Researcher: The target is a NUDIX domain-containing protein from Amycolatopsis: MPDEWFVAADGRRRWGRYGAAGILAATRPPRRVLLVRRAGWVHGGRGQWSIPGGALLAGETAIEAAAREFAEEMGSLPAWHPLDRYVDDVVPGEWSYTTILAECADQPDYSATLSDEHDEHVWAPVDEARRMDLFAPFARVLPRLLATLDVRSGR

The starting design is a 65-residue minibinder: MRFEPLSNADYLILIAYQYIAQNRDVDSEELKRRIFAAIRENPDLSPEDFREGIREIVAEVRAAQ

Predicted structure:
Amino acid sequence: MPDEWFVAADGRRRWGRYGAAGILAATRPPRRVLLVRRAGWVHGGRGQWSIPGGALLAGETAIEAAAREFAEEMGSLPAWHPLDRYVDDVVPGEWSYTTILAECADQPDYSATLSDEHDEHVWAPVDEARRMDLFAPFARVLPRLLATLDVRSGR
Amino acid sequence: MRFEPLSNADYLILIAYQYIAQNRDVDSEELKRRIFAAIRENPDLSPEDFREGIREIVAEVRAAQ
């Protein structure tokens, strides 16, 4: 669970004093991306689609947080290769969101293990993902993330 | 906003959590402690050798509980 709400220098409340991180898990072409729908009781972005992720704990790196949150929320990990990370310095020097880009060899079905923080998951074709009701901060960066997957794909 | 390359140690961390998630019947705090110590000792270890080492660590922790 995140530590607590934090008021950053831009005057906005941010979840987690140390920033947040998540993983964009994507298949090889024809590319699909793993998205999860935020449960109706969560704060911020209820019922909207995003990636698994959450706030960093004290002393945790973004990669550690992203991996921990993915394991907690999904229950298992895909067979994946990490490709890159994207750092969004939302409040420079104070709060950032880090997205790990990972390419997957499989598409596990998380229906039995998805945590109650999310009420659905899908491996969505990228064209459909662009048109889904996405959590706004994720929607803003998604085009750049997808473009990078295309450049880095194929190892 | 920027892309930053992953280090070899970053790869090892992601592999570590895959094994931790796959072995939830084992003491996860002891497993984490052993695995992350191994990463600190040799952050340039190949993923193949690291997976082999993790399997040994998992077996040892399981046997001790």

How does it sit?

Modeller: Its opening loop makes backbone hydrogen bonds with the target strand at Arg85 and Val87, and sets Phe3 between that strand and a target helix. The binder's first helix covers the target's Ile63, Ala67, Leu77 and Pro82. All structures and binding changes here are computed predictions, not observations.

Researcher: What does Gln18Arg do, in the binder's first helix?

Modeller: It scores far above the start and becomes the incumbent. Glutamine meets only the target's Leu77, whereas arginine extends along Leu77, Pro78 and Ala79, so its length probably helps cover that loop. Elsewhere, binder Pro5 gains a hydrogen bond to target Arg85, while binder Glu4 loses its salt bridge there.

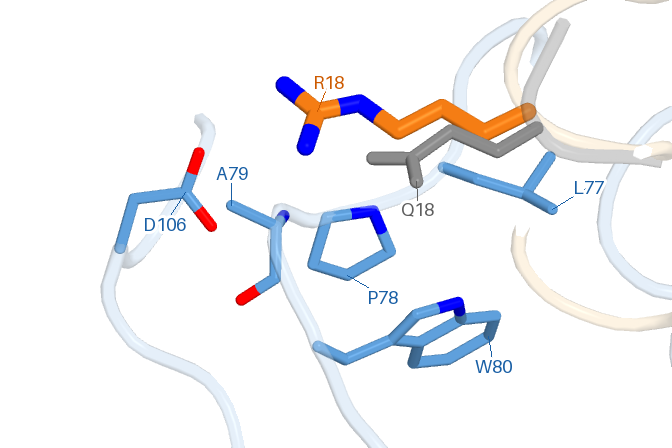
Gln18Arg beside target Leu77, Pro78 and Ala79, with the old side chain gray, the new one orange and target residues blue. Dashes in these pictures mark polar contacts in a single prediction; the text goes by what most predictions agree on, which may be fewer bonds.

Researcher: With Arg18 kept, what about Arg24Gln, in the loop after that helix?

Modeller: That candidate scores below the incumbent. Arginine hydrogen-bonds to the target backbone at Ala71 and Gly75, while glutamine only grazes Gly75, apparently lacking the reach.

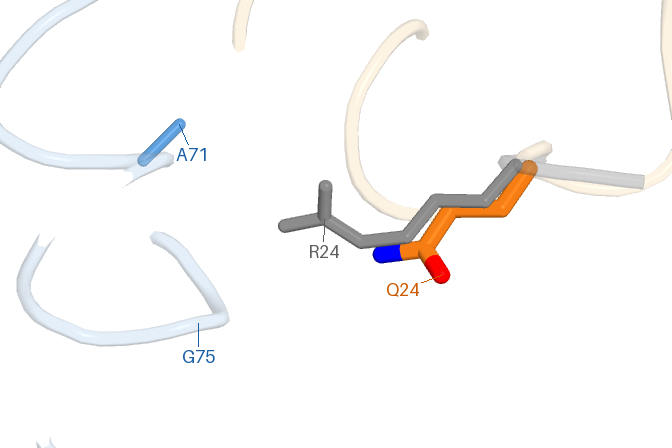
Arg24Gln near target Ala71 and Gly75.

Researcher: And Tyr17Arg, in the first helix?

Modeller: It scores far below the incumbent. Tyrosine lies against the target's Ala67 and Arg68; with arginine, the binder cannot be placed reliably. Losing the ring and putting positive charge near Arg68 may both hurt.

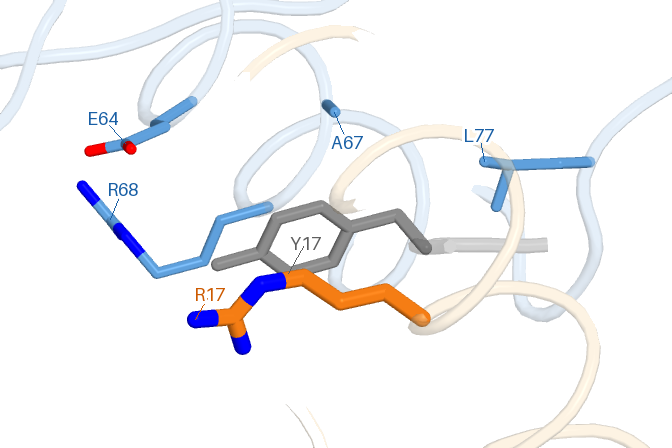
Tyr17Arg laid onto the earlier design's pose, with target Glu64, Ala67 and Arg68.

Researcher: How do Glu4Leu in the opening loop and Ile13Ser in the first helix fare together?

Modeller: The pair scores far below the incumbent. Glu4 pairs its backbone with target Arg85, and Ile13 rests on target Ile63 and Glu64, but the candidate's position is uncertain. Serine plausibly sacrifices hydrophobic contact, though neither change is isolated.

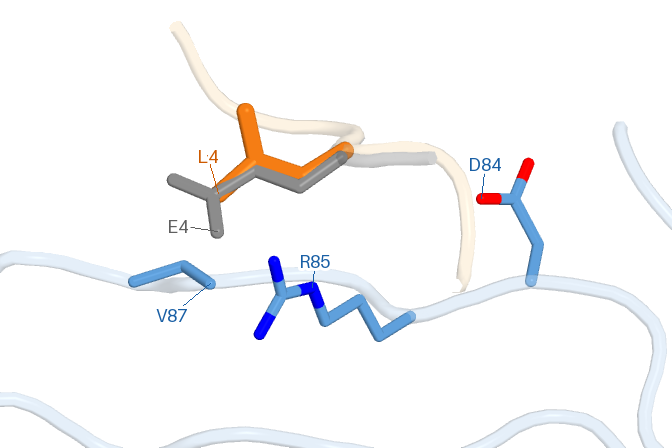
Glu4Leu near target Asp84, Arg85 and Val87.

Researcher: What about Leu14Ile, in the first helix?

Modeller: Its score is far below the incumbent's. Both side chains touch the target's Ile63, Trp80 and Pro82, so the contacts don't explain the drop. Isoleucine branches closer to the backbone, which might suit the helix or this hydrophobic patch less well.

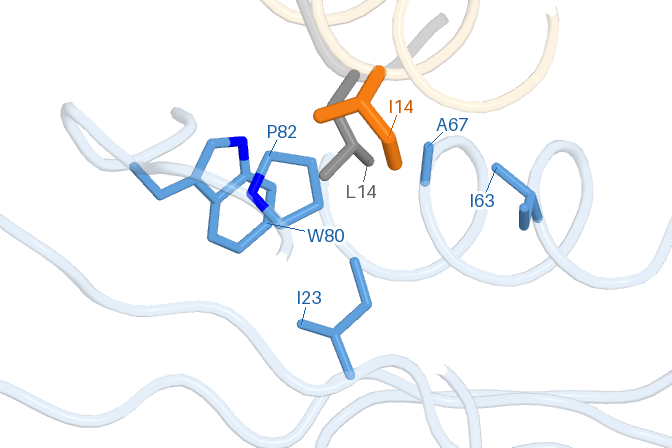
Leu14Ile among target Ile63, Trp80 and Pro82.

Researcher: How does Arg24Ser compare?

Modeller: Serine scores below the incumbent's arginine. It keeps no lasting contact with the target, and seems too short to replace the hydrogen bonds to Ala71 and Gly75.

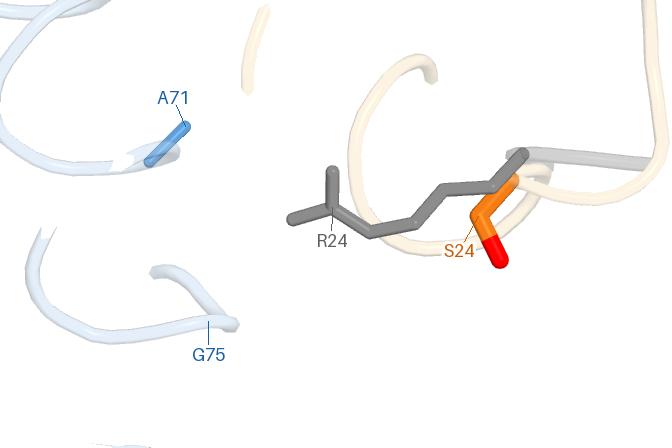
Arg24Ser with target Ala71 and Gly75.

Researcher: And Arg18Met?

Modeller: This one scores far below the incumbent. Methionine still meets the target's Leu77 and Ala79 but misses Pro78, and binder Pro5 loses its hydrogen bond to target Arg85. A long nonpolar chain appears insufficient; arginine's extra reach or charged tip may matter.

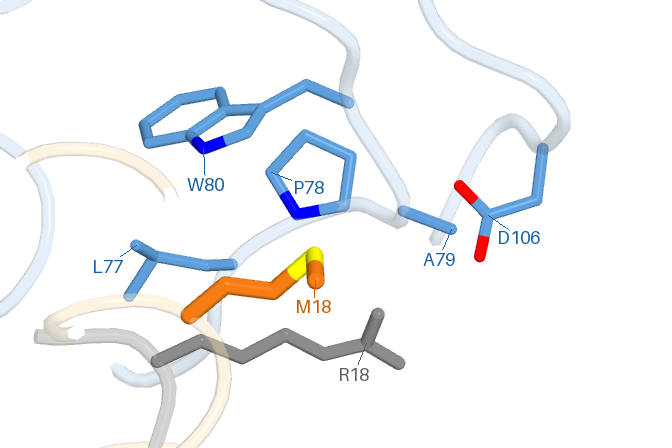
Arg18Met beside target Leu77, Pro78 and Ala79.

Researcher: What happens with Tyr11Met, in the first helix, plus Arg24Gln?

Modeller: Together they score far below the incumbent. Tyr11 leans on the target's His81 and Pro82, and Arg24 bonds to the target backbone, but no dependable arrangement emerges for the candidate. Arg24Gln alone costs less, suggesting that the ring contributes too.

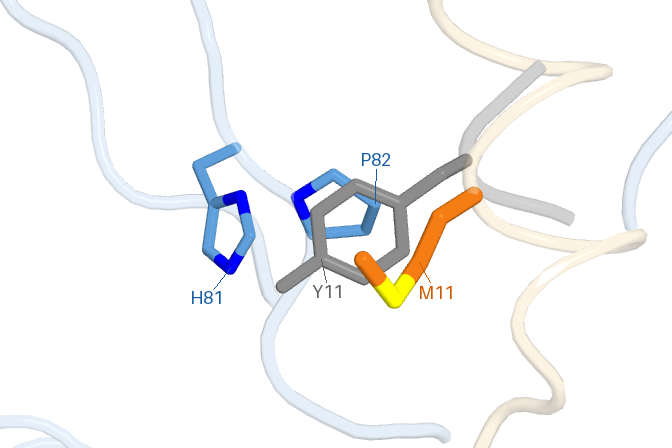
Tyr11Met beside target His81 and Pro82.

Researcher: What about Arg24Leu?

Modeller: It scores below the incumbent. Leucine's side chain cannot donate hydrogen bonds to target Ala71 and Gly75, and finds no stable contact instead. With glutamine and serine also falling short, the site seems to need a long donor.

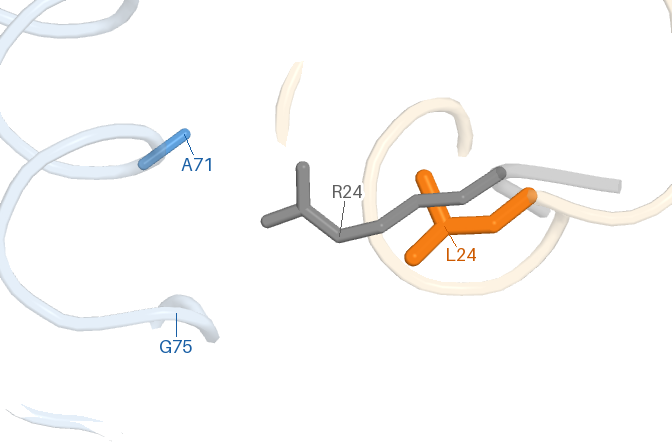
Arg24Leu near target Ala71 and Gly75.

Researcher: And Phe3Tyr in the opening loop, combined with Tyr17Phe?

Modeller: The combination scores below the incumbent. Tyr3 retains contact with target Asp84, Tyr86 and Thr148, adding hydrogen bonds to Thr148 and the Arg144 backbone. Phe17 still meets target Ala67 and Arg68. These contacts leave the decline unexplained, and either change could be responsible.

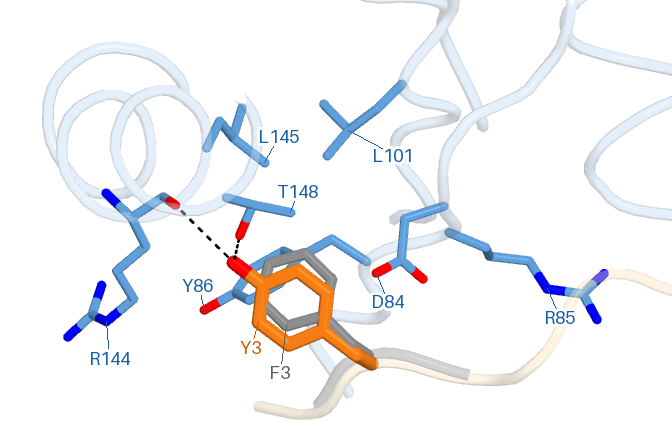
Phe3Tyr among target Asp84, Tyr86, Arg144 and Thr148.

Researcher: Where does Leu14Arg land?

Modeller: Far below the incumbent. Leucine nestles against the target's Ile63, Trp80 and Pro82, while arginine leaves the binder without a convincing placement. That nonpolar patch probably tolerates a bulky charge poorly.

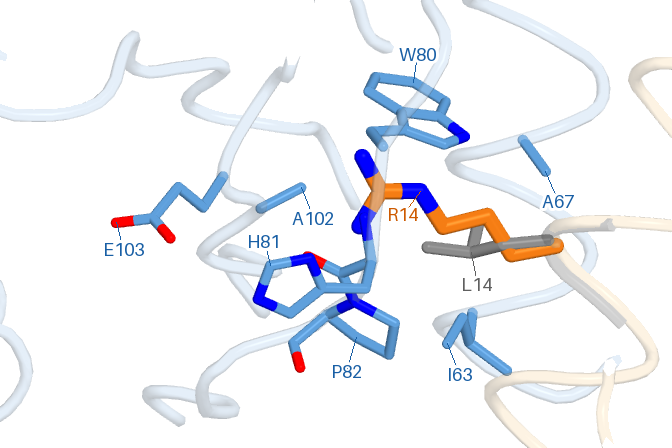
Leu14Arg laid onto the earlier design's pose, with target Ile63, Trp80 and Pro82.

Researcher: What does Ile13Val do?

Modeller: It scores above the incumbent and replaces it. Valine touches target Ile63 and Glu64 just as isoleucine does, perhaps fitting more comfortably. Binder Arg18 gains a hydrogen bond to the backbone of target Pro78, but that also appears in losing candidates, so it is no clear explanation.

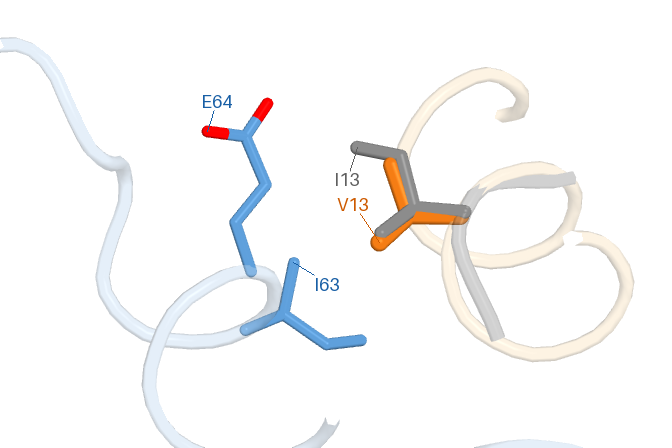
Ile13Val against target Ile63 and Glu64.

Researcher: With Val13 and Arg18 in place, how about Ala21Ser, late in the first helix?

Modeller: The candidate scores below the incumbent. Alanine brushes the target's Ala71, Gly75, Ser76 and Leu77, and serine brushes all but Ala71. Its hydroxyl may lack a partner, though such faint contacts say little.

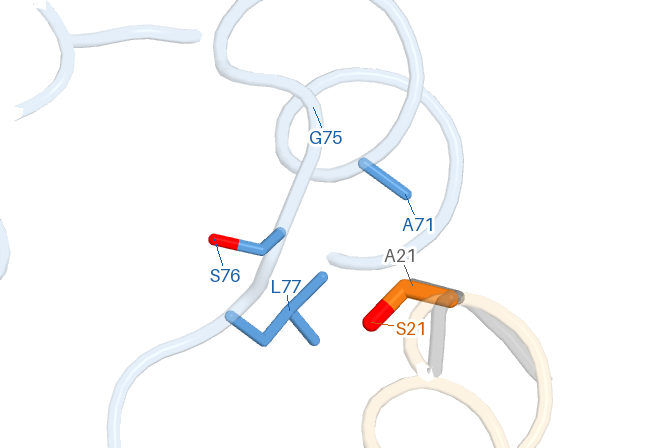
Ala21Ser near target Ala71, Gly75, Ser76 and Leu77.

Researcher: And Tyr17Glu?

Modeller: Glutamate scores below the incumbent's tyrosine. It keeps the contact with target Ala67 but loses Arg68, despite their opposite charges. A broad ring seems to suit this stretch of target helix better than either charge does.

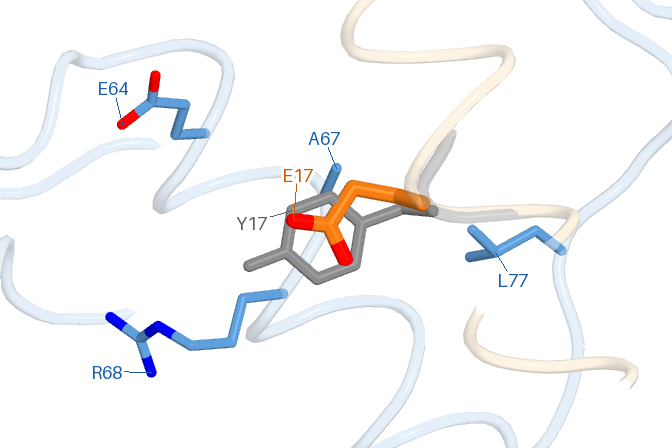
Tyr17Glu beside target Glu64, Ala67 and Arg68.

Researcher: What about Glu4Gln together with Asp10Phe, early in the first helix?

Modeller: They score far below the incumbent. Glu4 contacts target Arg85 and Val87, while Asp10 touches target Ile63 and forms a salt bridge with Arg85. The candidate has no trustworthy bound structure. Trading that salt bridge for a bulky ring is a plausible cause, but the changes cannot be separated.

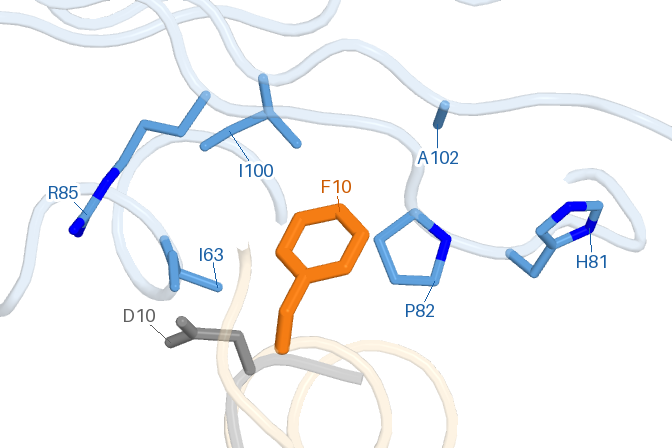
Asp10Phe near target Ile63, Pro82 and Arg85.

Researcher: How do Glu4Gly and Pro5Gly fare together, in the opening loop?

Modeller: This pair scores above the incumbent, and both are carried forward. Gly4 gives up glutamate's contact with target Val87, keeps the backbone pairing with Arg85 and adds a hydrogen bond to Asp84. Gly5 only skims Arg85, losing proline's hydrogen bond. Added flexibility may let the loop settle against the target strand, though neither glycine can be credited alone.

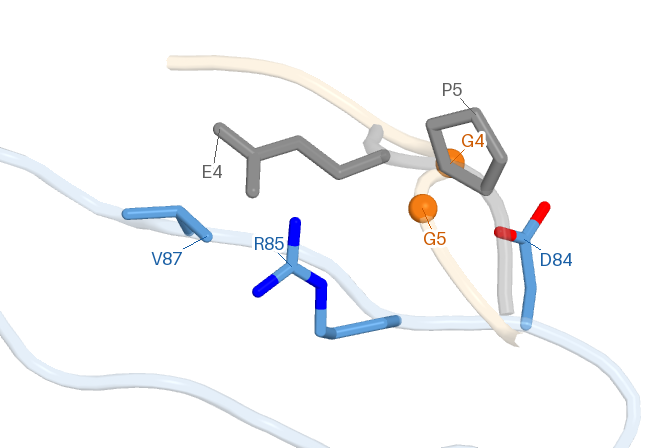
Glu4Gly and Pro5Gly along target Asp84, Arg85 and Val87.

Researcher: And Phe3Asn with Ala21Ser?

Modeller: That scores far below the new incumbent. Phe3 sits among the target's Asp84, Tyr86, Arg144, Leu145 and Thr148, whereas asparagine scarcely reaches Arg85 and Tyr86. Ser21 again loses the light touch on target Ala71. Binder Arg2 and Gly4 lose their backbone pairing, and binder Phe36 parts from target Glu64. The ring probably anchors the loop, although Ala21Ser carried a cost of its own earlier.

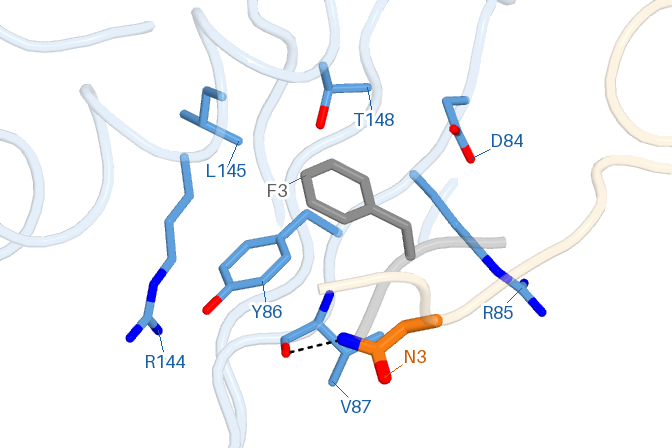
Phe3Asn among target Asp84, Tyr86, Arg144, Leu145 and Thr148.

Researcher: Which design is best overall?

Modeller: The one carrying Glu4Gly, Pro5Gly, Ile13Val and Gln18Arg: MRFGGLSNADYLVLIAYRYIAQNRDVDSEELKRRIFAAIRENPDLSPEDFREGIREIVAEVRAAQ

It scores far above the start, and its interface is predicted with confidence.

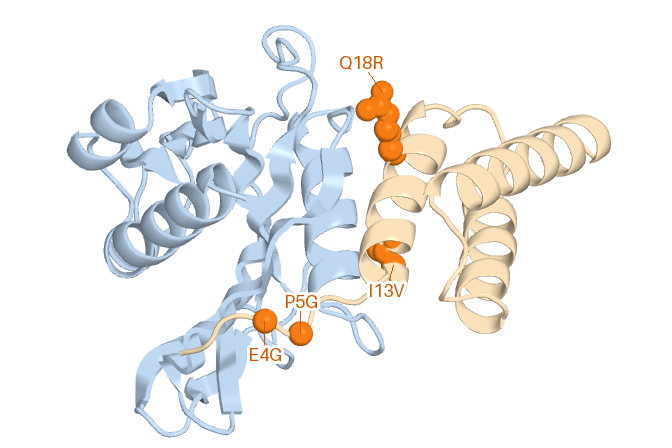
The final complex, with the target pale blue, the binder pale orange and side chains that differ from the start as orange spheres.

Researcher: So what does this target want from a binder?

Modeller: The predictions favor an opening loop that pairs with the target backbone at Arg85 and Val87, with phenylalanine at binder position 3 and glycines together at 4 and 5. Along the first helix, they favor compact valine at 13, leucine at 14 for the hydrophobic patch, tyrosine at 17 against the target helix, arginine at 18 along the target's Leu77 to Ala79 loop, and alanine at 21. Position 24 does best with arginine reaching the target backbone. The binder's Asp10 and Tyr11 look worth keeping, on evidence from paired changes only.

They disfavor removing the interface's aromatic rings, putting positive charge or early branching at 14, and replacing the arginine at 18 or 24 with a shorter, neutral side chain. An extra hydrogen bond is no guarantee of better predicted binding.